# Substitutions in an antibody Fv against TusB

The target is the sulfurtransferase complex subunit TusB from Halobacteria.

Target sequence: MLYLIDEPMADIGLRTAAGDPEAVVVLLQDGVYLTPEIDADLYAVEKDVAVRGVDLPTEIESVSYDAVVELIVENEVKNFA

Starting heavy (HC) and light (LC) chains, each numbered sequentially: VH: EVQLVQSGAEVKKPGESLKISCKGSGYTSTSLYVHWVRQAPGQRLEWMGSINTHSGVPAYNQKFKDRFVFSLDTSVSTAYLQISSLKAEDTAVYYCARFVSFRRDYWGQGTTVTVSS VL: DIQMTQSPSSVSASVGDRVTITCSASQGSYDNLNWYQQKPGKAPKLLIYHASKLKSGVPSRFSGSGSGTDFTLTISSLQPEDFATYYCQYRILLSATFGGGTKLEIK

Predicted complex (target, then binder):
Amino acid sequence: MLYLIDEPMADIGLRTAAGDPEAVVVLLQDGVYLTPEIDADLYAVEKDVAVRGVDLPTEIESVSYDAVVELIVENEVKNFA
Amino acid sequence: EVQLVQSGAEVKKPGESLKISCKGSGYTSTSLYVHWVRQAPGQRLEWMGSINTHSGVPAYNQKFKDRFVFSLDTSVSTAYLQISSLKAEDTAVYYCARFVSFRRDYWGQGTTVTVSS
Amino acid sequence: DIQMTQSPSSVSASVGDRVTITCSASQGSYDNLNWYQQKPGKAPKLLIYHASKLKSGVPSRFSGSGSGTDFTLTISSLQPEDFATYYCQYRILLSATFGGGTKLEIK
């Protein structure tokens, strides 16, 4: 399952993702400030990271919007943005 | 642990048909697509196409539009590849795969098909 | 349809050698280029994704580079376990195209 996470809905979005052993998480907008402590593949949108000057932890990979589209086509999506 | 388990090796004659199974275990039902990849002896990997596990709608690489049929049985988390009117050139290893994220892919062990005249 | 041209088709090399393998895409809009290692009788194993990102658990002697249409896999110092066939794979919107493969053999 692909989880699109912005800060306003992050609490419920990340709790939902934590119950999914195949969770793939994309942090976008102000969600890029978050450091989720869940067992999932974690990505952050590179433009949102750059604009905000965020230093990503090693476990969160920076990705383009084109990369997000590639994740969207392969997965069922839950939007918490 | 997520695994894709394929049916065993097959030896066939030209003109026969076969059906390869790819059973998912663990949480494989949350991925939208199962992909099929062929590898003839000594040759490159060839992407054959995919099937949407929710709609059951297949999409084929143009090269594999004839004689190859993808199908599903969602009640047992199993995808199938059916090959009809087998030819000697269908001799290959056939893989199923799932691409969950950029760094998380799952491959079946492969099914060896030998078509001998 | 995207075509992938991979070269060389085979390489004879010794343990400790540096090896470079290239892939060129007929067109590219995005760097969803992967590198796989395949040993006889086994499914392909992902080494590098997004052209240059090393999968967890893959030795650091493997590296990938390139963008657009031209991509390179480098093995900086060959080990005995690296003798295998290597494939690039380009993915766009569910489709996948593999390069012709490079068989890396002991000299």

None of these binders was made or tested, so all structures and binding effects are predictions.

## LC Leu94→Gly

Would this mutant be predicted to bind more weakly than the starting design, or more strongly? Probably neither. LC Leu94, in CDR-L3, rests against target Val73 and Glu74, which glycine only grazes. That packing appears dispensable, and the starting design remains the baseline.

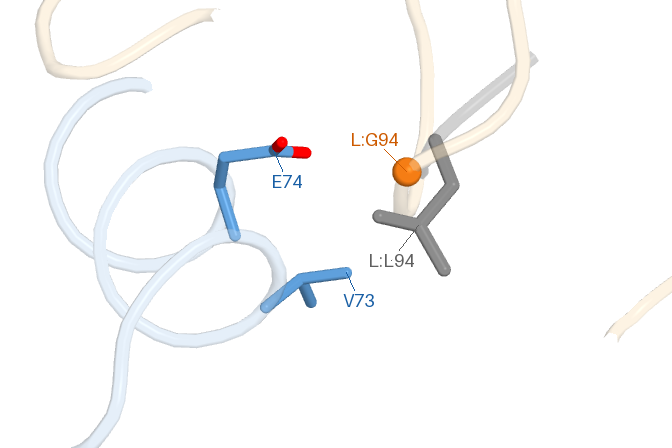
LC Leu94→Gly beside target Val73 and Glu74, with the old side chain gray, the new one orange and target residues blue. Throughout, dashed lines are the polar contacts of just the one model drawn; only those that persist from model to model count as bonds in the text.

## HC Phe99→Tyr + LC Lys53→Arg

Does this pair gain or lose predicted affinity? It gains, and becomes the baseline. In CDR-H3, HC Tyr99 lies against target Glu74, which phenylalanine hardly reached. In CDR-L2, LC Arg53 turns lysine's faint contact with target Glu61 into packing and a salt bridge. Arginine's long reach and broad charged tip suit a carboxylate, but either substitution could account for the gain.

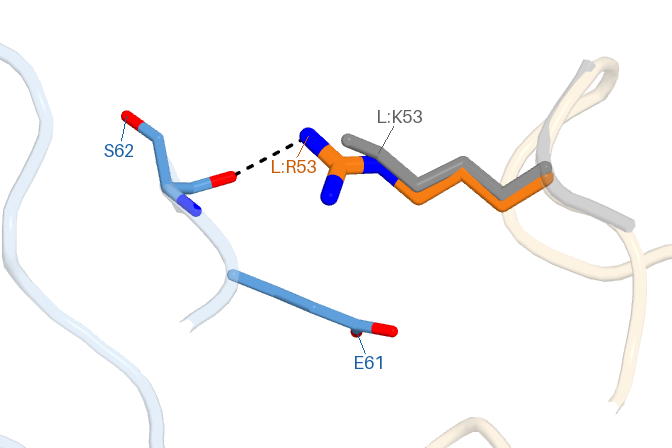
LC Lys53→Arg with target Glu61 and Ser62.

## HC Phe102→Tyr

Would this mutant be a stronger or a weaker candidate? Weaker, the prediction suggests. HC Phe102, in CDR-H3, nestles among target Tyr43, Ala67, Glu70 and Leu71. Tyrosine keeps these neighbors and adds a hydrogen bond to the Ala67 backbone, while HC Tyr99 loses its packing against target Glu74. The new bond may not repay the cost of putting a hydroxyl in a largely hydrophobic site. Phenylalanine stays.

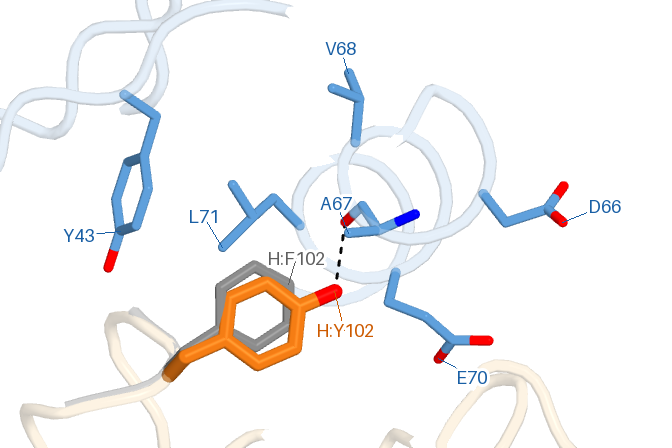
HC Phe102→Tyr among target Tyr43, Ala67, Glu70 and Leu71.

## HC Tyr33→Met

Does this substitution improve, impair or maintain modelled binding? It likely improves it. In the baseline, HC Tyr33 of CDR-H1 only brushes target Val73 and Glu74, whereas methionine settles against Glu74. A flexible chain may fit along the glutamate better than a rigid ring. The mutant becomes the baseline, despite losing contacts from HC Thr30 to target Met1 and from HC Leu32 to target Glu76.

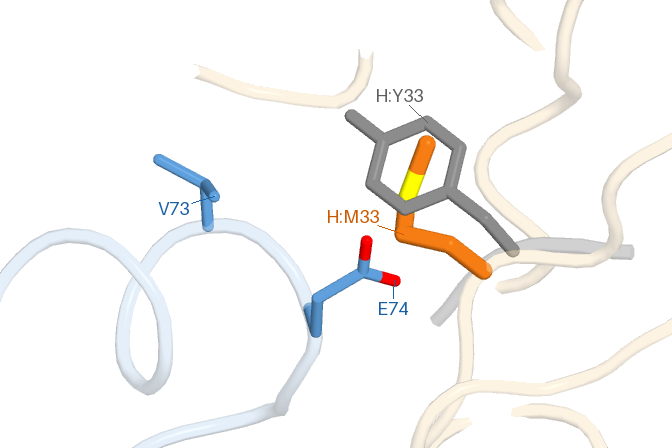
HC Tyr33→Met beside target Val73 and Glu74.

## HC Ser31→Leu + LC Leu93→Glu

What does this pair do to predicted affinity? It reduces it, so neither substitution is kept. HC Leu31, in CDR-H1, gives up serine's marginal contacts with target Glu22 and Glu74. LC Glu93, in CDR-L3, retains leucine's backbone hydrogen bond to target Glu70 but brings a negative charge near that acid. Repulsion is plausible, though the two effects cannot be separated.

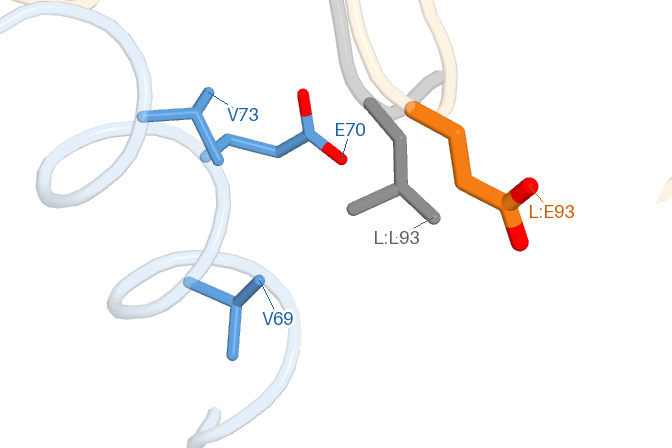
LC Leu93→Glu near target Val69, Glu70 and Val73.

## HC Phe102→Ile

Is this substitution positive, negative or null for computed affinity? Strongly negative, most likely. Isoleucine keeps contact with target Tyr43 and Leu71 and picks up Val63, but loses Ala67 and Glu70. Nearby, HC Ser101 and HC Arg104 also lose contacts, and new polar bonds elsewhere do not compensate. Hydrophobicity alone seems insufficient where a flat ring fits, and phenylalanine stays.

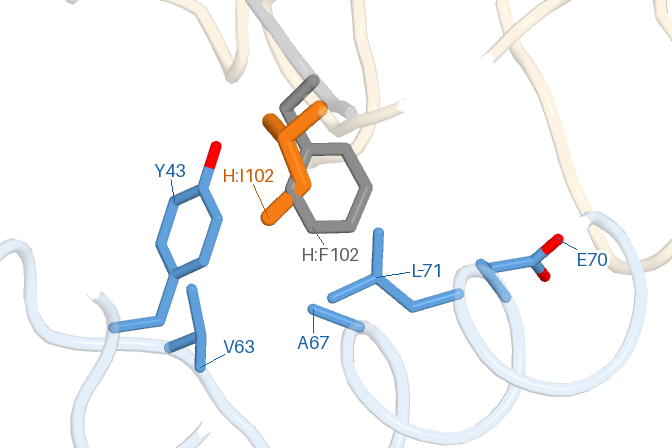
HC Phe102→Ile among target Tyr43, Val63, Ala67, Glu70 and Leu71.

## HC Thr30→Asp

Is this mutant expected to bind more weakly than the baseline, or more strongly? About equally. HC Thr30, in CDR-H1, only skims target Glu76, and aspartate makes no lasting contact. The added charge is probably too far from the target to matter. The baseline is unchanged.

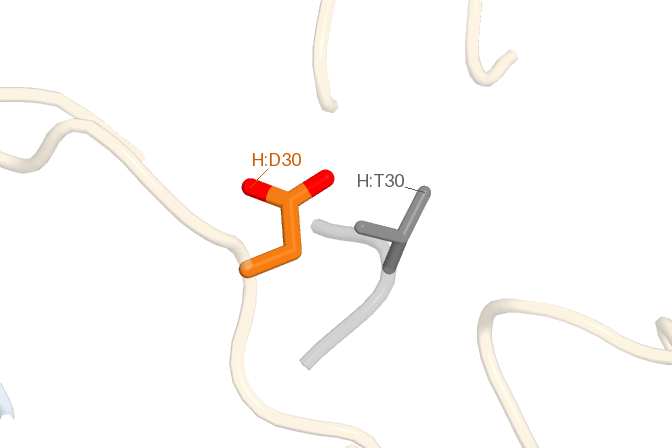
HC Thr30→Asp, with the old binder laid onto the new pose and no target residue near enough to draw.

## HC Gly26→Val + HC Arg104→Phe

Does this mutant gain or lose predicted affinity? It loses a great deal and is set aside. HC position 26, in CDR-H1, stays clear of the target with either residue. HC Arg104, in CDR-H3, forms a salt bridge with target Asp41, lies against Asp41 and Glu22, and hydrogen-bonds to the backbone of Glu22 and Ala23. Phenylalanine keeps only the packing against Asp41. Losing that polar network is the likely cause, although replacing a glycine could also strain CDR-H1.

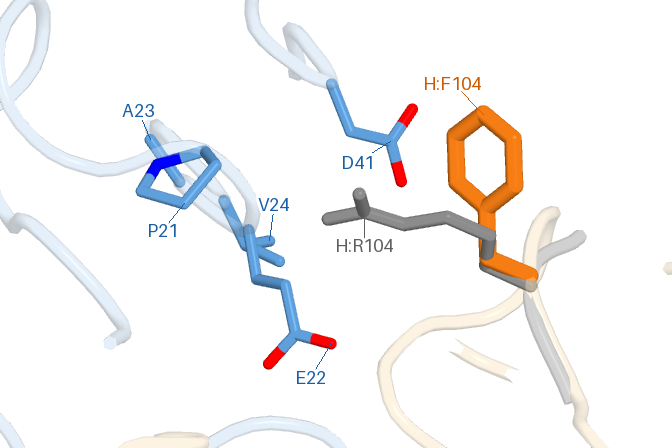
HC Arg104→Phe with target Pro21, Glu22, Ala23, Val24 and Asp41.

## HC Arg103→Lys + LC Leu94→Gly

Does this pair make a stronger or a weaker candidate? Stronger, by prediction, and both substitutions enter the baseline. In CDR-H3, HC Lys103 rests against target Asp41 as arginine did, but the salt bridge moves from Asp41 to Glu61. LC Gly94 again gives up the packing against target Val73 and Glu74. Glycine alone was neutral earlier, which hints at the lysine, but the baseline has since changed and lysine is never tried alone.

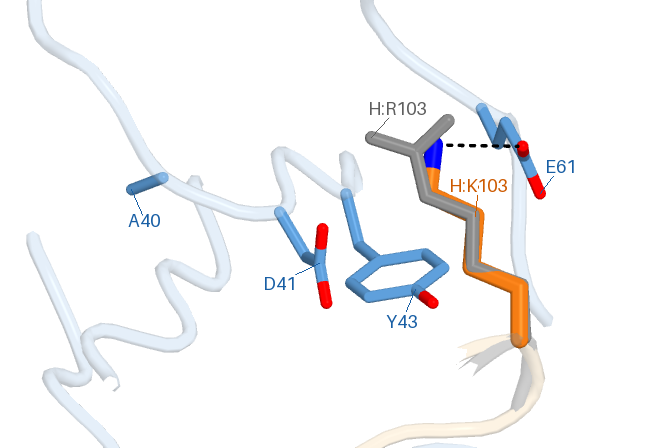
HC Arg103→Lys with target Ala40, Asp41, Tyr43 and Glu61.

## HC Ser29→Thr + LC Arg91→Lys

Does this pair improve, impair or maintain predicted binding? It likely maintains it. HC Thr29, in CDR-H1, forms a hydrogen bond with target Glu22 that serine lacked. In CDR-L3, LC Lys91 loses arginine's salt bridge to target Glu74 and only grazes Glu70 and Glu74. The changes may offset each other, or both may matter little. The baseline stands.

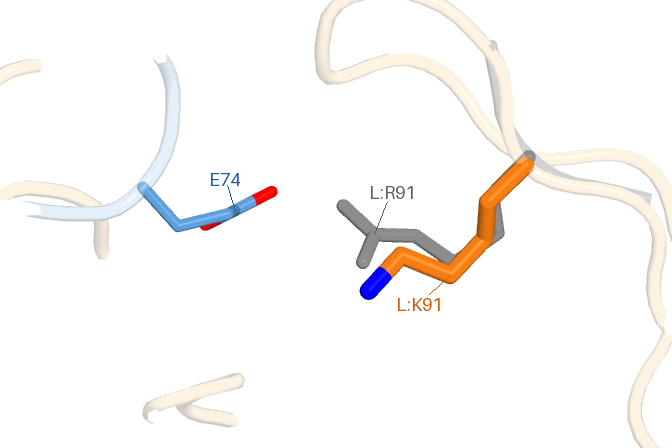
LC Arg91→Lys near target Glu74.

## HC Ser29→Asp + HC Phe102→Arg

What happens to modelled affinity with this pair? It falls sharply, and neither substitution is kept. HC Asp29, like serine, has no stable target contact. HC Arg102 still touches target Tyr43, hydrogen-bonds to it through the backbone, and reaches Val63 and a salt bridge with Glu61. However, it abandons Ala67, Glu70 and Leu71. Vacating that site probably costs more than the charge pair returns, though the aspartate may contribute.

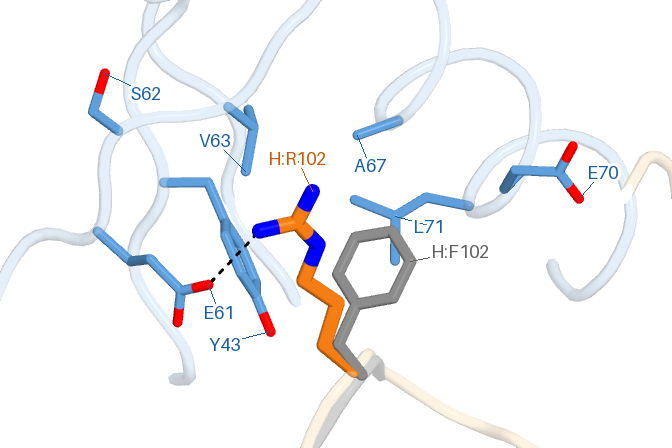
HC Phe102→Arg with target Tyr43, Glu61, Val63, Ala67, Glu70 and Leu71.

## LC His50→Met

Does this substitution rate as positive, negative or null for predicted affinity? Positive, most likely, and it joins the baseline. LC His50, in CDR-L2, hardly reaches target Val63 and Ala67, whereas methionine makes firm contact with Val63. A pliable nonpolar chain plausibly suits valine better than a polar ring does. Elsewhere, HC Arg98 gains a salt bridge with target Glu22.

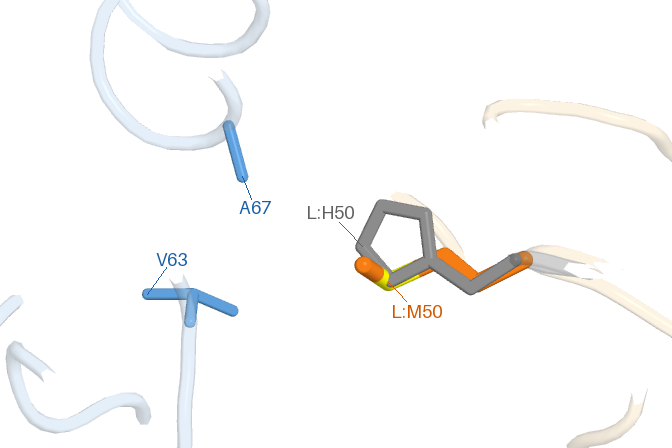
LC His50→Met beside target Val63 and Ala67.

## HC Ser31→Gly + HC Met33→Tyr

Should this mutant be expected to bind more weakly or more strongly? More weakly, most likely, so the baseline stands. HC Gly31, like serine, makes only glancing contact around target Glu74 and Asn75. HC Tyr33 touches target Val73 as well as Glu74, but HC Arg104 loses its packing against target Glu22 and its bond to the Ala23 backbone. The result agrees with the earlier preference for methionine, although glycine could also loosen the loop.

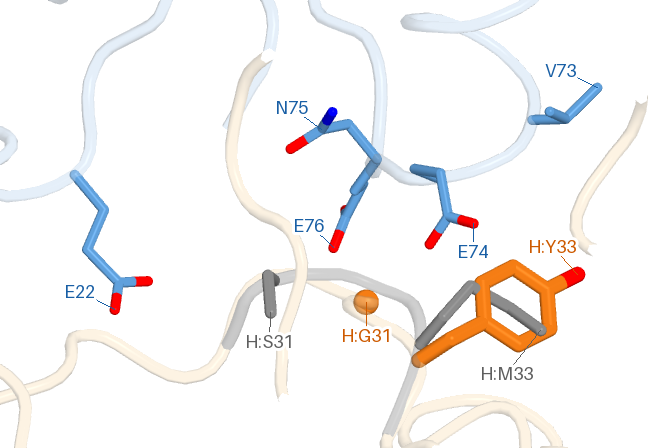
HC Met33→Tyr and HC Ser31→Gly with target Glu22, Val73, Glu74, Asn75 and Glu76.

## LC Tyr49→Val

Does this mutant gain or lose computed affinity? It loses, and tyrosine stays. LC Tyr49 is a framework residue, yet it lies against target Glu61 and hydrogen-bonds to it. Valine is short, lacks a hydroxyl and does neither. The salt bridges from HC Lys103 to target Glu61 and from LC Arg91 to target Glu74 also disappear, suggesting that the tyrosine helps organize the wider interface.

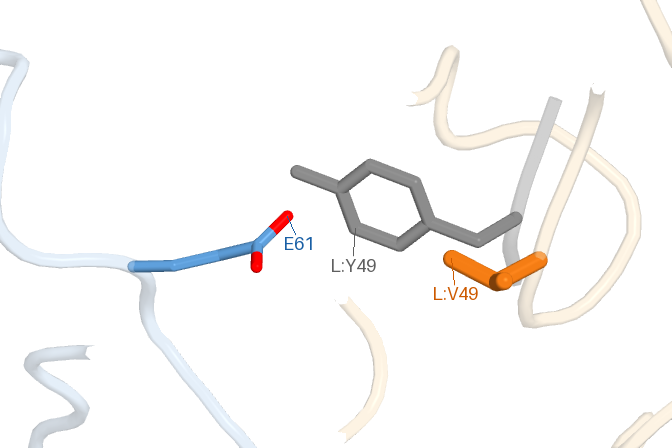
LC Tyr49→Val near target Glu61.

## HC Tyr99→Phe + LC Gly94→Lys

Is this a stronger or a weaker candidate? Weaker, in the model, so it is not carried forward. HC position 99 now only brushes target Glu74 with either ring. LC Lys94 grazes target Val73 and finds no salt bridge with the glutamates that glycine bordered. HC His54 even gains contact with target Glu76. These contacts do not explain the loss.

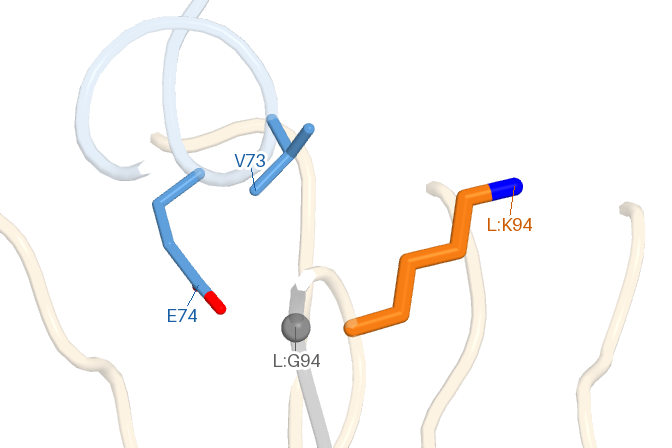
LC Gly94→Lys near target Val73 and Glu74.

## HC Ser29→Thr

Does this substitution alone improve, impair or maintain predicted binding? It likely maintains it, and serine stays. Neither residue holds a target contact, so the earlier hydrogen bond to target Glu22 does not recur. This suggests that threonine did little in the earlier pair, and that LC Arg91→Lys cost little.

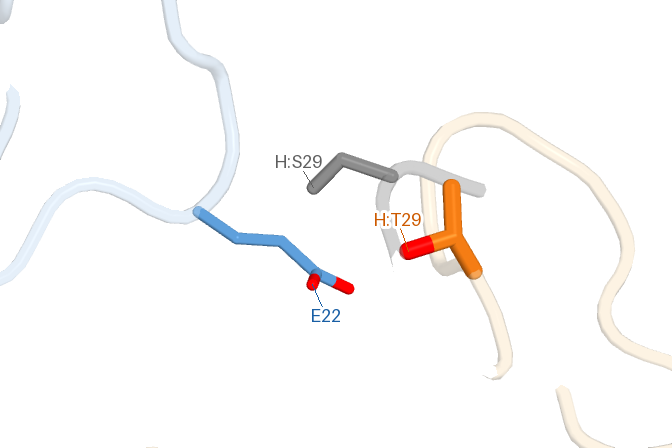
HC Ser29→Thr near target Glu22, with the old binder laid onto the new pose.

## The final design and what TusB favors

The best design carries HC Tyr33→Met + HC Phe99→Tyr + HC Arg103→Lys + LC His50→Met + LC Lys53→Arg + LC Leu94→Gly. It is predicted to bind far better than the start, with a confidently modelled interface.

Final sequences: VH: EVQLVQSGAEVKKPGESLKISCKGSGYTSTSLMVHWVRQAPGQRLEWMGSINTHSGVPAYNQKFKDRFVFSLDTSVSTAYLQISSLKAEDTAVYYCARYVSFKRDYWGQGTTVTVSS VL: DIQMTQSPSSVSASVGDRVTITCSASQGSYDNLNWYQQKPGKAPKLLIYMASRLKSGVPSRFSGSGSGTDFTLTISSLQPEDFATYYCQYRILGSATFGGGTKLEIK

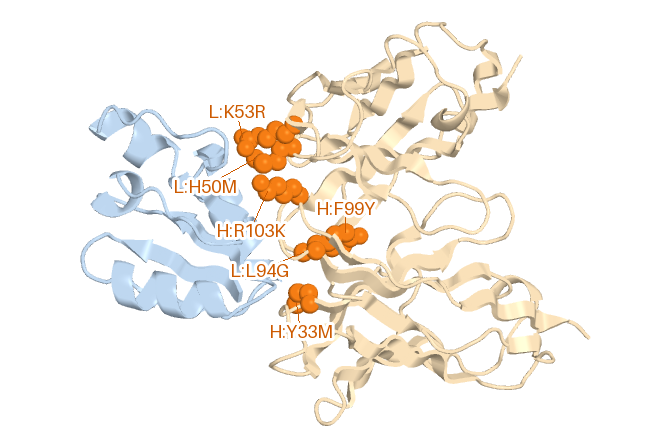
The final complex, with the target pale blue, the binder pale orange and side chains that differ from the start as orange spheres.

The predictions favor a plain aromatic ring at HC 102, seated among target Tyr43, Ala67, Glu70 and Leu71. Around it, they favor positive charges and hydrogen-bond donors facing the target's acids. HC Arg104 and HC Ser101 engage Asp41, HC Arg98 meets Glu22, and HC Lys103, LC Arg53 and LC Tyr49 converge on Glu61. HC His35 and LC Arg91 meet Glu74, although the latter's salt bridge appears expendable.

Flexible methionines are preferred at HC 33, against target Glu74, and at LC 50, against target Val63. HC 29 and HC 30 tolerate the small substitutions tried alone there, and LC 94 needs no side chain.

The predictions argue against replacing HC Phe102 or shortening LC Tyr49. Less certainly, since these substitutions came in pairs, they discourage removing HC Arg104 or placing an acid at LC 93, beside target Glu70. An extra hydrogen bond or salt bridge does not appear to make up for a poor fit at the central hydrophobic site.